Refining an antibody against a winged helix-turn-helix regulator

A glycine sits in a loop just past one of the target's helices. With no side chain in the way, its backbone is open to hydrogen bonds from a partner, and the starting antibody reaches it there. The target is a winged helix-turn-helix transcriptional regulator from Bacillota, possibly a single domain of it, and the binder is an antibody Fv. All structures and binding effects described here are computed, and none has been measured.

Target sequence: MGDLEKKLITDEFNENERKILAYLYSNGRITVKKASEIIEMSDATARKLLRALVDKEVLCWHGNSKRDPRQYYTLISE

Starting Fv: VH: QVQLKESGPGILQPSQTLSLTCSFSGFSLSPILLLISWIRQPSGKGLEWLAHIIFEVGKDYNPSLKSRLKISKDTSNNQVFLKITSVDTADTATYYCVQNYFDYWGQGTSVTVSS VL: DIVLTQSPGSLAVSLGQRATISCRASESLSNPVYSYLHWYQQKPGQPPKLLIYRASNRASGIPDRFSGSGSRTDFTLTINPVEADDVATYYCQQRWDEVRTFGAGTKLEIK

In silico complex, binder last:
């Protein structure tokens, strides 16, 4: 708990990344559509942001394929 | 000391708009972590989540009630508001506001919709 | 919406014995690390109080006799030993999905 809170209040993440992480503090999963709504940007932009967070080992992707309409992302932390 | 307190009209008539206020104090959180929820409980029945707002992030609504609900905030005064339009007797309940980061609950405010 | 089915609806347990309450979810609430299932206690005339968060972590101030277990769709709250102060209704809640849902509740009584 404390590590996520510290990440959310530091400059380690940009504003949109922090919004995604704050959402995932309170919710078990996030979809591309919800991320798009939260950051107020396109689905394509939201997807790119989520993939960047996966590459940073902050999020974990879940789905059957790249085009799975039910794919979602979760926190990876311990 | 952490405190949340709900206030509302007590009694309404059908078709009116229910306006609720949650006033909170005693904690300091980054706005993007500050999550306030509204949950209601009809007498003798279970709990129903209505909506929540994460300050500076976003809002979510119970989809069964979404067209009638509006959640909003006043950051300067540490308040969150919930409006429920077109009330009927099914909206009679105790209404709670909840700060979810530390999981603190207000004492609830009773709302009766009488015909 | 994710449906949470609690069982039993009510339970009578002797002082000092174990009470076990089940919550079953209509879909998985777990990633490989966490389960987003929470337990609450509510006494008459009071708001609910958080007992267990993320399936198995006791909230601050909650005694060791309360424990939670389970993952994916099947979760259990255990009270052992049961004390008189535990007479209450217990609810599970999921925070997996943005649309929060609760179980219907389980009333615990002392027999």
């Amino acid at each position: 708990m404390g590590d996520l809170e510290k990440k959310l209040i530091t400059d380690e993440f940009n504003e949109n990344e922090r919004k995604i992480l704050a959402y995932l503090y309170s919710n078990g999963r996030i979809t591309v559509k919800k991320a798009s709504e939260i950051i107020e940007m396109s689905d394509a932009t939201a997807r790119k942001l989520l993939r960047a967070l996966v590459d940073k080992e902050v999020l974990c992707w879940h789905g059957n394929s790249k085009r799975d309409p039910r794919q979602y992302y979760t926190l990876i932390s311990e | 000391q952490v405190q949340l307190k709900e206030s509302g009209p007590g009694i309404l008539q059908p078709s009116q708009t229910l306006s609720l206020t949650c006033s909170f104090s005693g904690f300091s959180l980054s706005p993007i972590l500050l999550l306030i929820s509204w949950i209601r409980q009809p007498s003798g029945k279970g709990l129903e989540w209505l909506a929540h707002i994460i300050f500076e992030v976003g809002k979510d609504y119970n989809p069964s009630l979404k067209s009638r609900l509006k959640i909003s905030k006043d950051t300067s005064n540490n308040q969150v508001f919930l409006k429920i339009t077109s009330v009927d007797t099914a909206d009679t309940a105790t209404y709670y506001c909840v700060q979810n980061y530390f999981d603190y609950w207000g004492q609830g405010t009773s709302v009766t919709v009488s015909s | 919406d994710i449906v949470l089915t609690q069982s039993p609806g009510s339970l009578a347990v002797s002082l000092g014995q174990r009470a076990t309450i089940s919550c079953r979810a209509s879909e998985s609430l777990s990633n490989p690390v966490y389960s987003y299932l929470h337990w609450y206690q509510q006494k008459p005339g009071q708001p609910p109080k958080l007992l267990i968060y993320r399936a198995s972590n006791r909230a601050s101030g909650i005694p060791d006799r309360f424990s939670g277990s389970g993952s994916r769709t099947d979760f259990t709250l255990t009270i052992n030993p049961v004390e008189a102060d535990d007479v209450a209704t217990y609810y599970c809640q999921q925070r997996w999905d943005e649309v929060r849902t609760f179980g219907a509740g389980t009333k615990l009584e002392i027999k």

Antibody residues carry H: for the heavy chain or L: for the light chain, while target residues have no prefix. Numbering runs sequentially along each chain.

The glycine is G28. In the starting model, CDR-L3 binds along the loop from S26 to R29, and CDR-L1 extends toward the strand residues H62 and T74 and the target's tail. The heavy chain lies over the helical part of the site, including E5, L8, K19, A22 and Y23. Each round makes one swap in the parent, meaning the best design so far, and a variant takes over as parent only if it is predicted to bind better.

In round 1, the L:R100P substitution in CDR-L3 is predicted to reduce affinity for the target. The arginine hydrogen-bonds to N27 and to the backbone of S26. With proline the complex cannot be modelled reliably, so its new contacts are unknown. Proline has no hydrogen-bond donor and restricts the backbone, and either property could be responsible. The parent keeps its arginine.

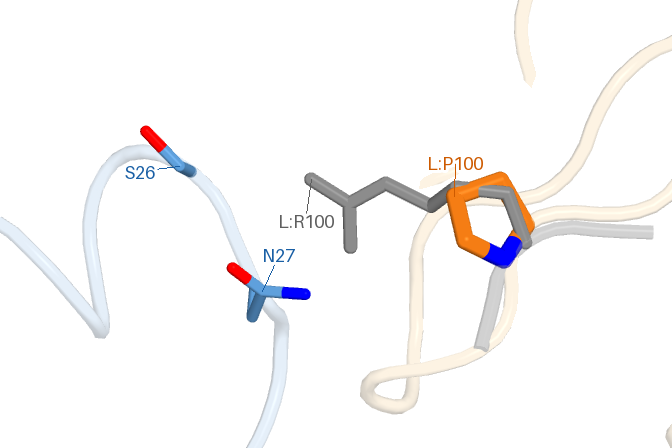
L:R100P beside target S26 and N27, with the old side chain in gray, the new one in orange and the target's residues in blue. These views use one predicted model apiece and draw its polar contacts as dashes; some don't hold up in repeat predictions, and the text doesn't count them.

Round 2 tries H:L35H in CDR-H1, and judged against the parent, the variant's predicted hold on the target is looser. The leucine only grazes S26, and the histidine variant yields no trustworthy arrangement of the complex. So light a contact explains little, though a polar ring may sit poorly in a space that suits leucine. The swap is dropped.

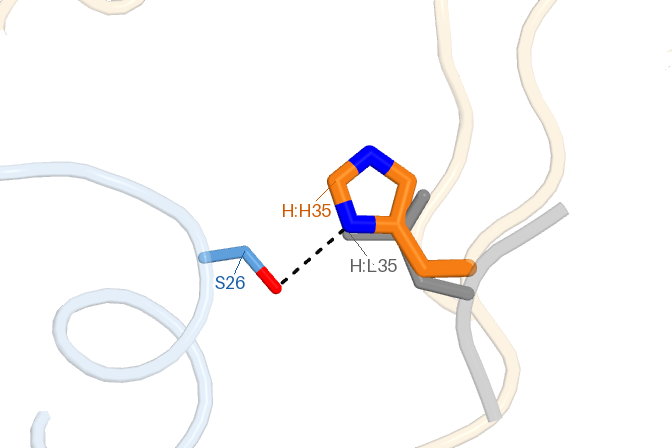
H:L35H next to target S26.

Round 3 makes H:Y101N in CDR-H3, after which predicted affinity improves. The tyrosine rests against M1, E5 and Y25 and hydrogen-bonds to E5. Asparagine retains only the contact with Y25, and elsewhere L:E27 loses its salt bridge to R29. Fewer contacts do not account for a gain, but the large ring may have been crowding the start of the target chain. This variant becomes the parent.

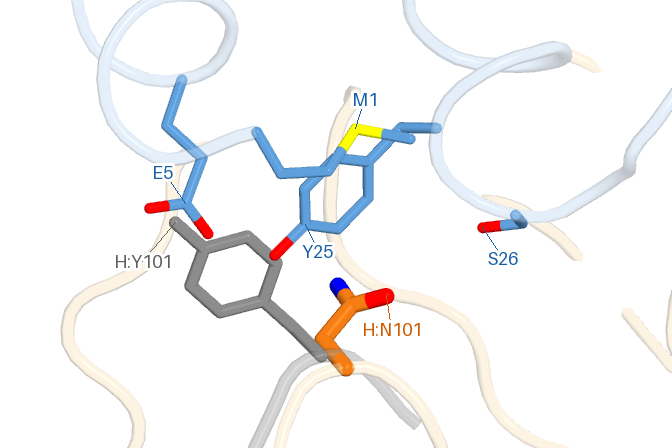
H:Y101N with target M1, E5, Y25 and S26.

In round 4, predicted binding by the CDR-L3 variant L:D97W resembles that of the parent. The aspartate forms a salt bridge with R29, whereas tryptophan lies against that residue. Aromatic rings often pair well with arginine, so the broad indole may roughly repay the lost charge attraction. A tie leaves the aspartate in place.

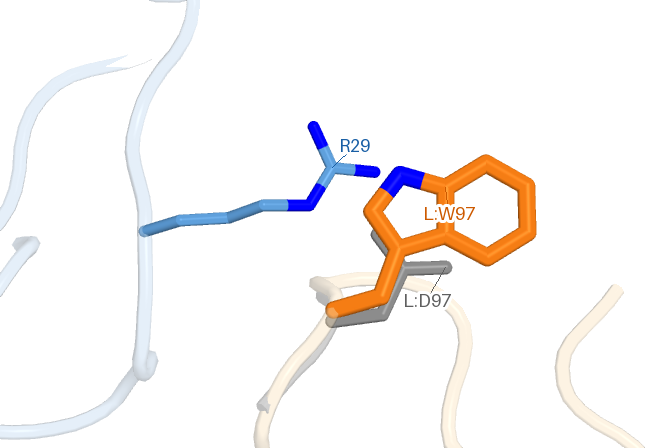
L:D97W beside target R29.

Round 5 introduces L:N31D in CDR-L1, and one would expect this variant to bind more weakly than the parent. Both side chains rest against T74, but L:Y34 loses contact with E78 after the swap. The two residues are nearly identical in shape, which points to chemistry as the cause. A negative charge may be costly to shield from water here, or unwelcome near the target's acidic end. Asparagine stays.

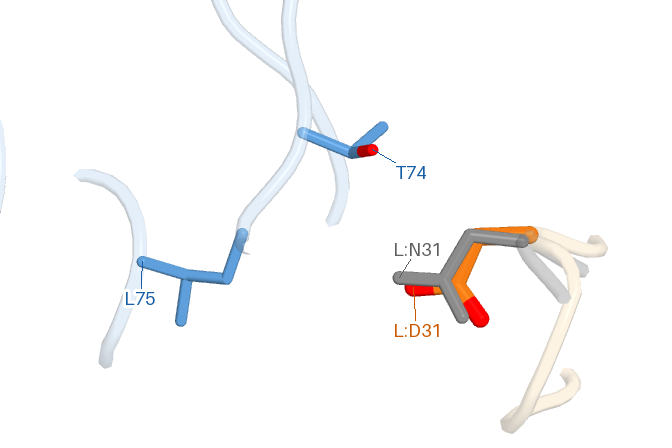
L:N31D near target T74 and L75.

Round 6 turns to CDR-H2, where H:G58S is predicted to be beneficial for binding. Glycine has no consistent contact with the target, while serine brushes Y23 and I38. In addition, L:E98 now settles against K34. The small side chain plausibly fills a little empty space, and it may also steady the loop. Serine is carried forward alongside H:N101.

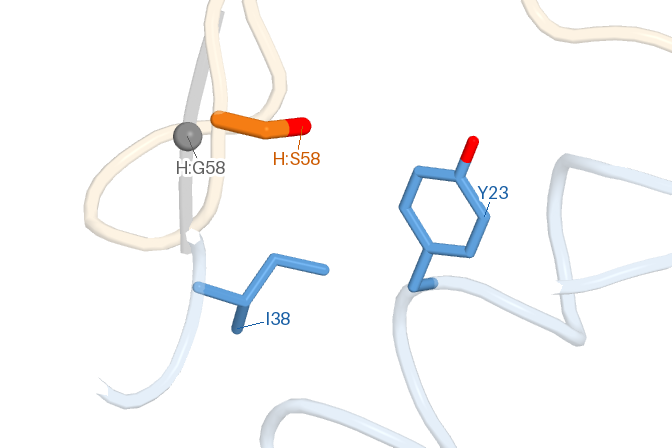
H:G58S with target Y23 and I38.

In round 7, the H:S58N substitution is predicted to reduce affinity sharply. Serine's light contacts with Y23 and I38 give way to a complex too uncertain to interpret. One reasonable inference is that the gap admits serine but has no room for a longer amide side chain. The parent is unchanged.

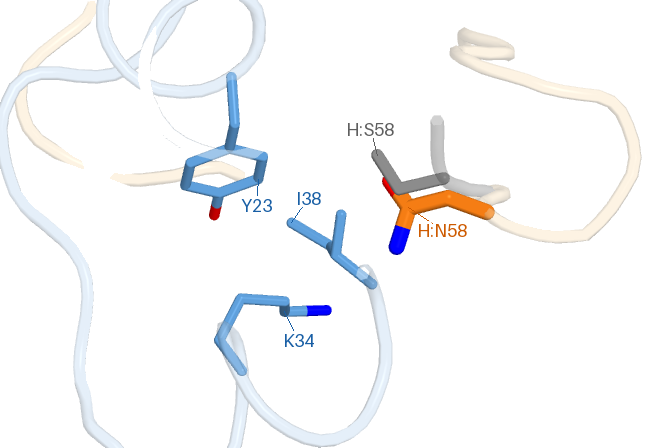
H:S58N among target Y23, K34 and I38.

Round 8 tests L:E98I in CDR-L3, and the variant's modelled hold is far looser than the parent's. Glutamate hydrogen-bonds to Y23 and lies along K34, but isoleucine only skims the two. Other contacts rearrange: H:L33 leaves E5 and Y25, L:Y34 trades E78 for L75, H:I32 meets K19, and L:Y36 hydrogen-bonds to the backbone of L24. A tyrosine hydroxyl and a lysine are natural partners for a carboxylate, and a hydrocarbon side chain can satisfy neither, which probably underlies the loss. Glutamate is retained.

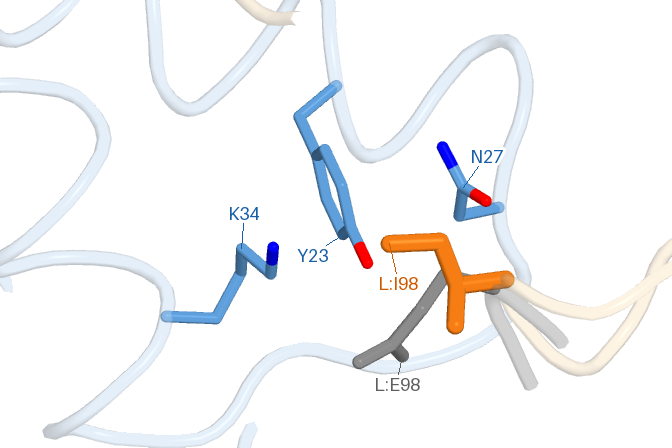
L:E98I with target Y23, N27 and K34.

Round 9 brings H:D60G in CDR-H2, after which predicted affinity is essentially unchanged. The aspartate's salt bridge to K34 disappears, and glycine offers no replacement. H:V57 gains contact with K19, while H:L33 loses A22 and Y25 and L:E98 moves off K34. The bridge seems to be worth little overall, as is common when both charges could just as well interact with water. The parent stands.

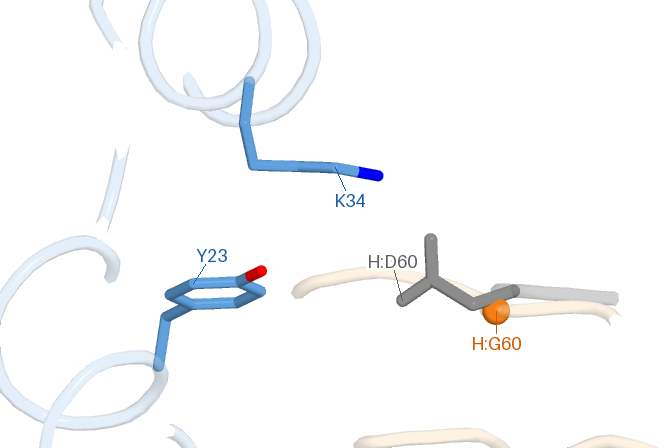
H:D60G near target Y23 and K34.

In round 10, computed binding by the CDR-H3 variant H:F102Y is comparable to the parent's. Phenylalanine makes no lasting contact with the target, and tyrosine just reaches E5. H:V57 also picks up K19, and H:N101 rests against Y25. The added hydroxyl appears too peripheral to matter, and the swap is not kept.

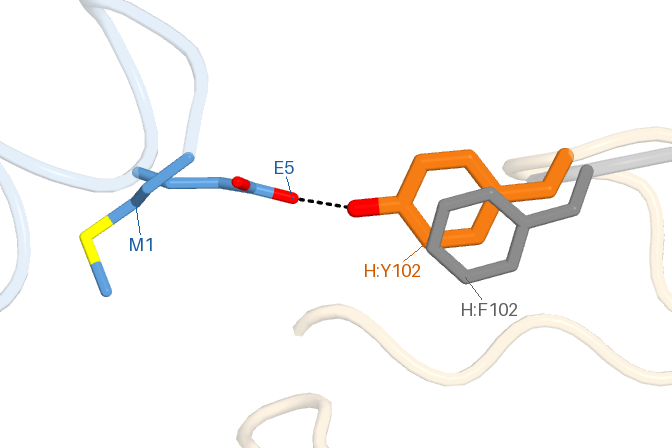
H:F102Y near target M1 and E5.

Round 11 makes L:R54S in CDR-L2, and one would expect the variant to bind about as tightly as the parent. Arginine forms a salt bridge with E78, whereas serine falls short of the target. E78 is the last residue of the target sequence, and a chain end is often mobile and wet, so pairing with it probably contributes little. Arginine remains.

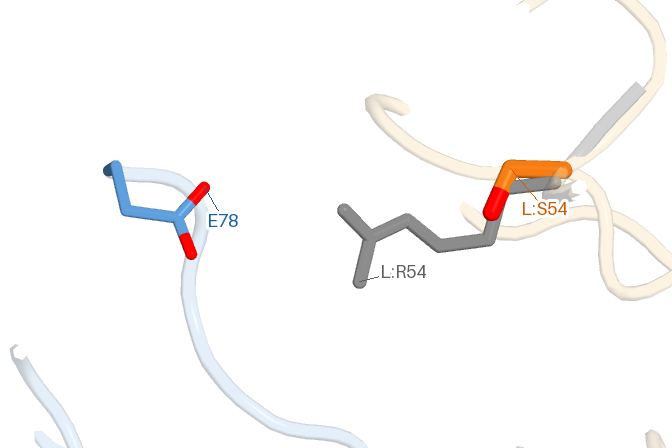
L:R54S with target E78.

Round 12 tries H:S58V in CDR-H2, which is predicted to be highly detrimental to binding. Where serine lightly meets Y23 and I38, valine presses against I38, and the antibody shifts on the target. H:F55 comes into contact with K19, A22 and I38, but H:I32 loses A22 and H:L33 loses E5 and L8. Together with the asparagine result, this suggests a tight size limit, in which a better local contact can cost the fit of a neighboring loop. Serine stays.

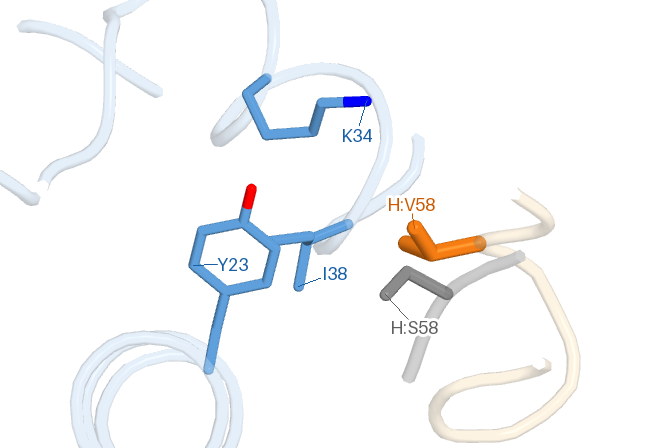
H:S58V among target Y23, K34 and I38.

In round 13, the L:R100L substitution in CDR-L3 lowers predicted affinity. Arginine's hydrogen bonds to N27 and the S26 backbone are reduced to a glancing contact with N27. L:E98 also loses its hydrogen bond to Y23, although H:V57 gains K19. Leucine lacks proline's backbone restriction yet also fares worse, so the missing side-chain donors are the likeliest common cause. The swap is discarded.

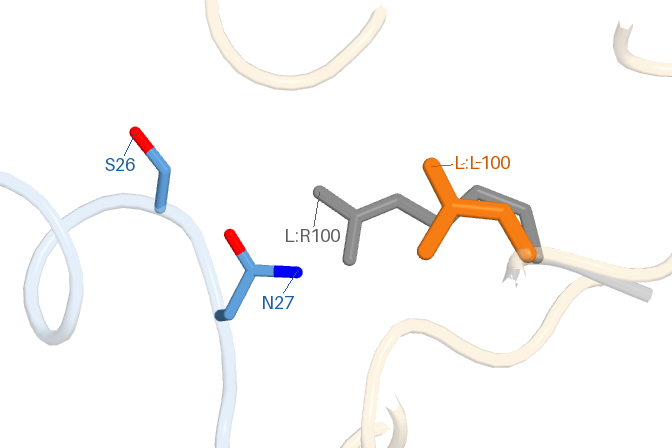
L:R100L beside target S26 and N27.

Round 14 places L:R54H in CDR-L2, and the variant's predicted hold is neither firmer nor looser than the parent's. The salt bridge to E78 is lost, and histidine finds no stable partner on the target. Since serine behaves the same way, this pairing appears dispensable. The parent carries on unaltered.

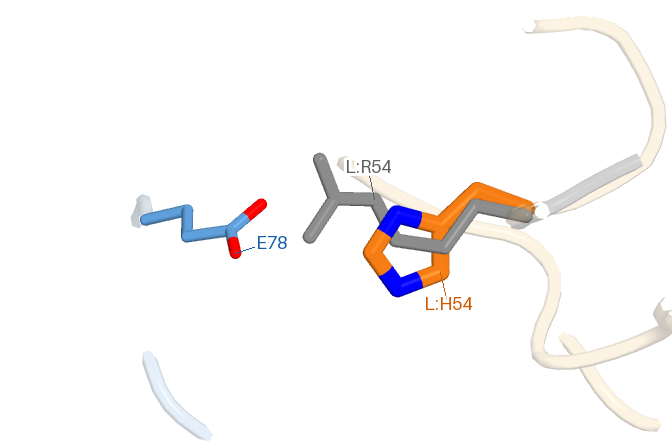
L:R54H with target E78.

Round 15 makes L:P32G in CDR-L1, and predicted affinity rises. Proline is in faint contact with H62, glycine has no persistent contact, and L:Y34 lets go of E78. These changes do not explain the gain. Exchanging the most constrained residue for the most flexible may allow the loop a more comfortable shape. The new parent combines L:G32 with H:S58 and H:N101.

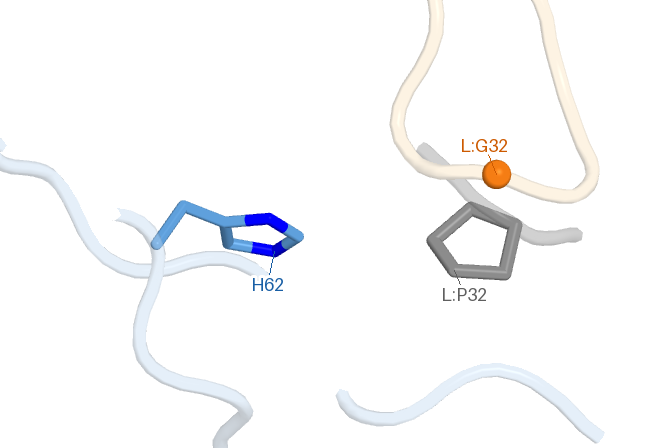
L:P32G near target H62.

In round 16, modelled binding by the CDR-H1 variant H:L33I trails far behind the parent's. Leucine nestles among E5, L8, A22 and Y25, but isoleucine holds only A22. H:F55 gains K19 and I38, H:V57 moves from I38 to E40, H:I32 loses A22, and L:W96 loses its backbone hydrogen bond with R29. The two side chains are equal in size and similarly hydrophobic, so shape is the probable cause. Isoleucine branches closer to the backbone and seems unable to fill the same hollow. Leucine is kept.

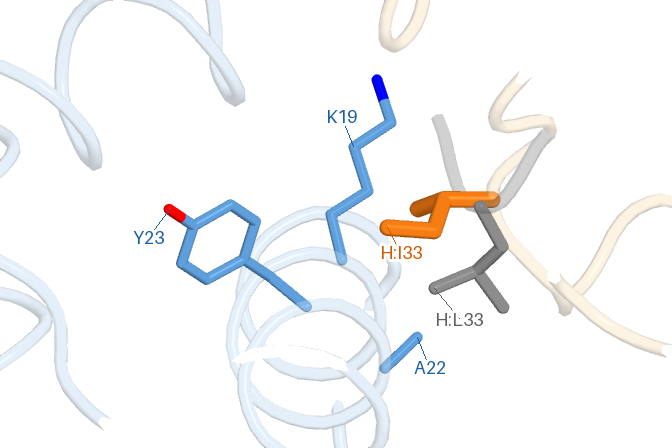
H:L33I with target K19, A22 and Y23, the old binder superimposed on the new pose.

Round 17 tests L:D97Y in CDR-L3, and one would expect weaker binding than the parent's. Tyrosine lies against R29 in place of the aspartate's salt bridge, while L:E98 gains a salt bridge with K34. Tryptophan made a similar contact at no predicted cost, so losing the charge cannot be the whole explanation. The smaller ring may compensate less well, though the two swaps were made in different parents. Aspartate stays.

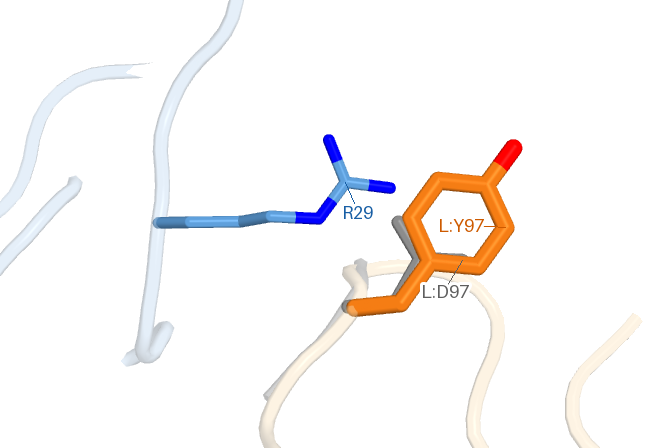
L:D97Y beside target R29.

In round 18, L:R95N in CDR-L3 is predicted to be beneficial for binding. Arginine engages the target through a backbone-to-backbone hydrogen bond with G28. Asparagine preserves that bond and adds one to the backbone of S26. Its short amide appears well placed to reach a main-chain group that the long arginine left to others. The swap is adopted.

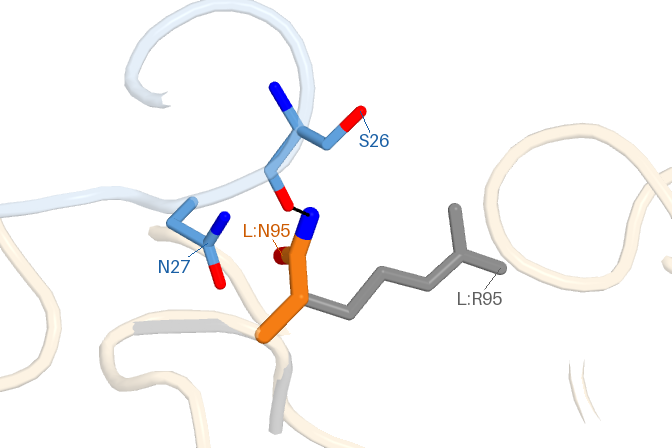
L:R95N with target S26 and N27.

The best design overall carries H:G58S, H:Y101N, L:P32G and L:R95N. It is predicted to bind far better than the starting antibody, and its interface is modelled with confidence.

Final Fv: VH: QVQLKESGPGILQPSQTLSLTCSFSGFSLSPILLLISWIRQPSGKGLEWLAHIIFEVSKDYNPSLKSRLKISKDTSNNQVFLKITSVDTADTATYYCVQNNFDYWGQGTSVTVSS VL: DIVLTQSPGSLAVSLGQRATISCRASESLSNGVYSYLHWYQQKPGQPPKLLIYRASNRASGIPDRFSGSGSRTDFTLTINPVEADDVATYYCQQNWDEVRTFGAGTKLEIK

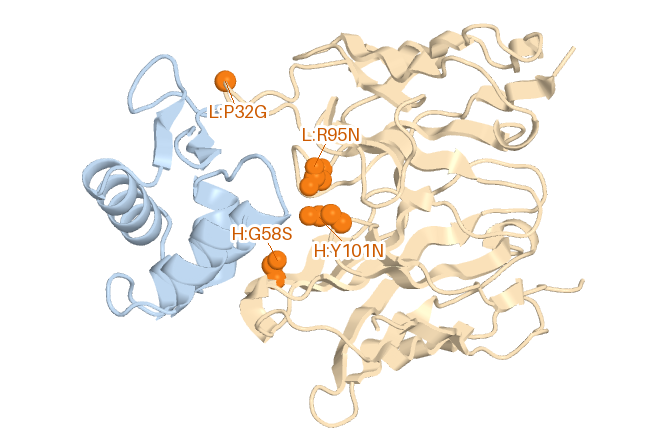
The whole final complex, with the target in pale blue, the binder in pale orange and the side chains that differ from the start as orange spheres.

The predictions favor a binder that meets the target's S26 to R29 loop with well-placed hydrogen bonds. Asparagine at L:95 pairs with the backbones of S26 and G28, and arginine at L:100 reaches S26 and N27. L:W96, though never varied, bonds to the G28 and R29 backbone and lies against Y72 and T74. Beside them, glutamate at L:98 serves Y23 and K34, and aspartate at L:97 pairs with R29, where tryptophan does as well but tyrosine does not.

On the helical side, the predictions favor exact shape. Leucine at H:33 fits among E5, L8, A22 and Y25, with H:I32, H:I54 and H:V57 covering the nearby helix surface. H:58 does best with a small serine next to Y23 and I38, and H:101 prefers asparagine to tyrosine. In CDR-L1, glycine is favored over proline at L:32. The salt bridges from H:D60 to K34 and from L:R54 to E78 each appear optional.

The changes to avoid, by these predictions, are nonpolar replacements at L:98 and L:100, side chains larger than serine at H:58, isoleucine at H:33, histidine at H:35 and a negative charge at L:31.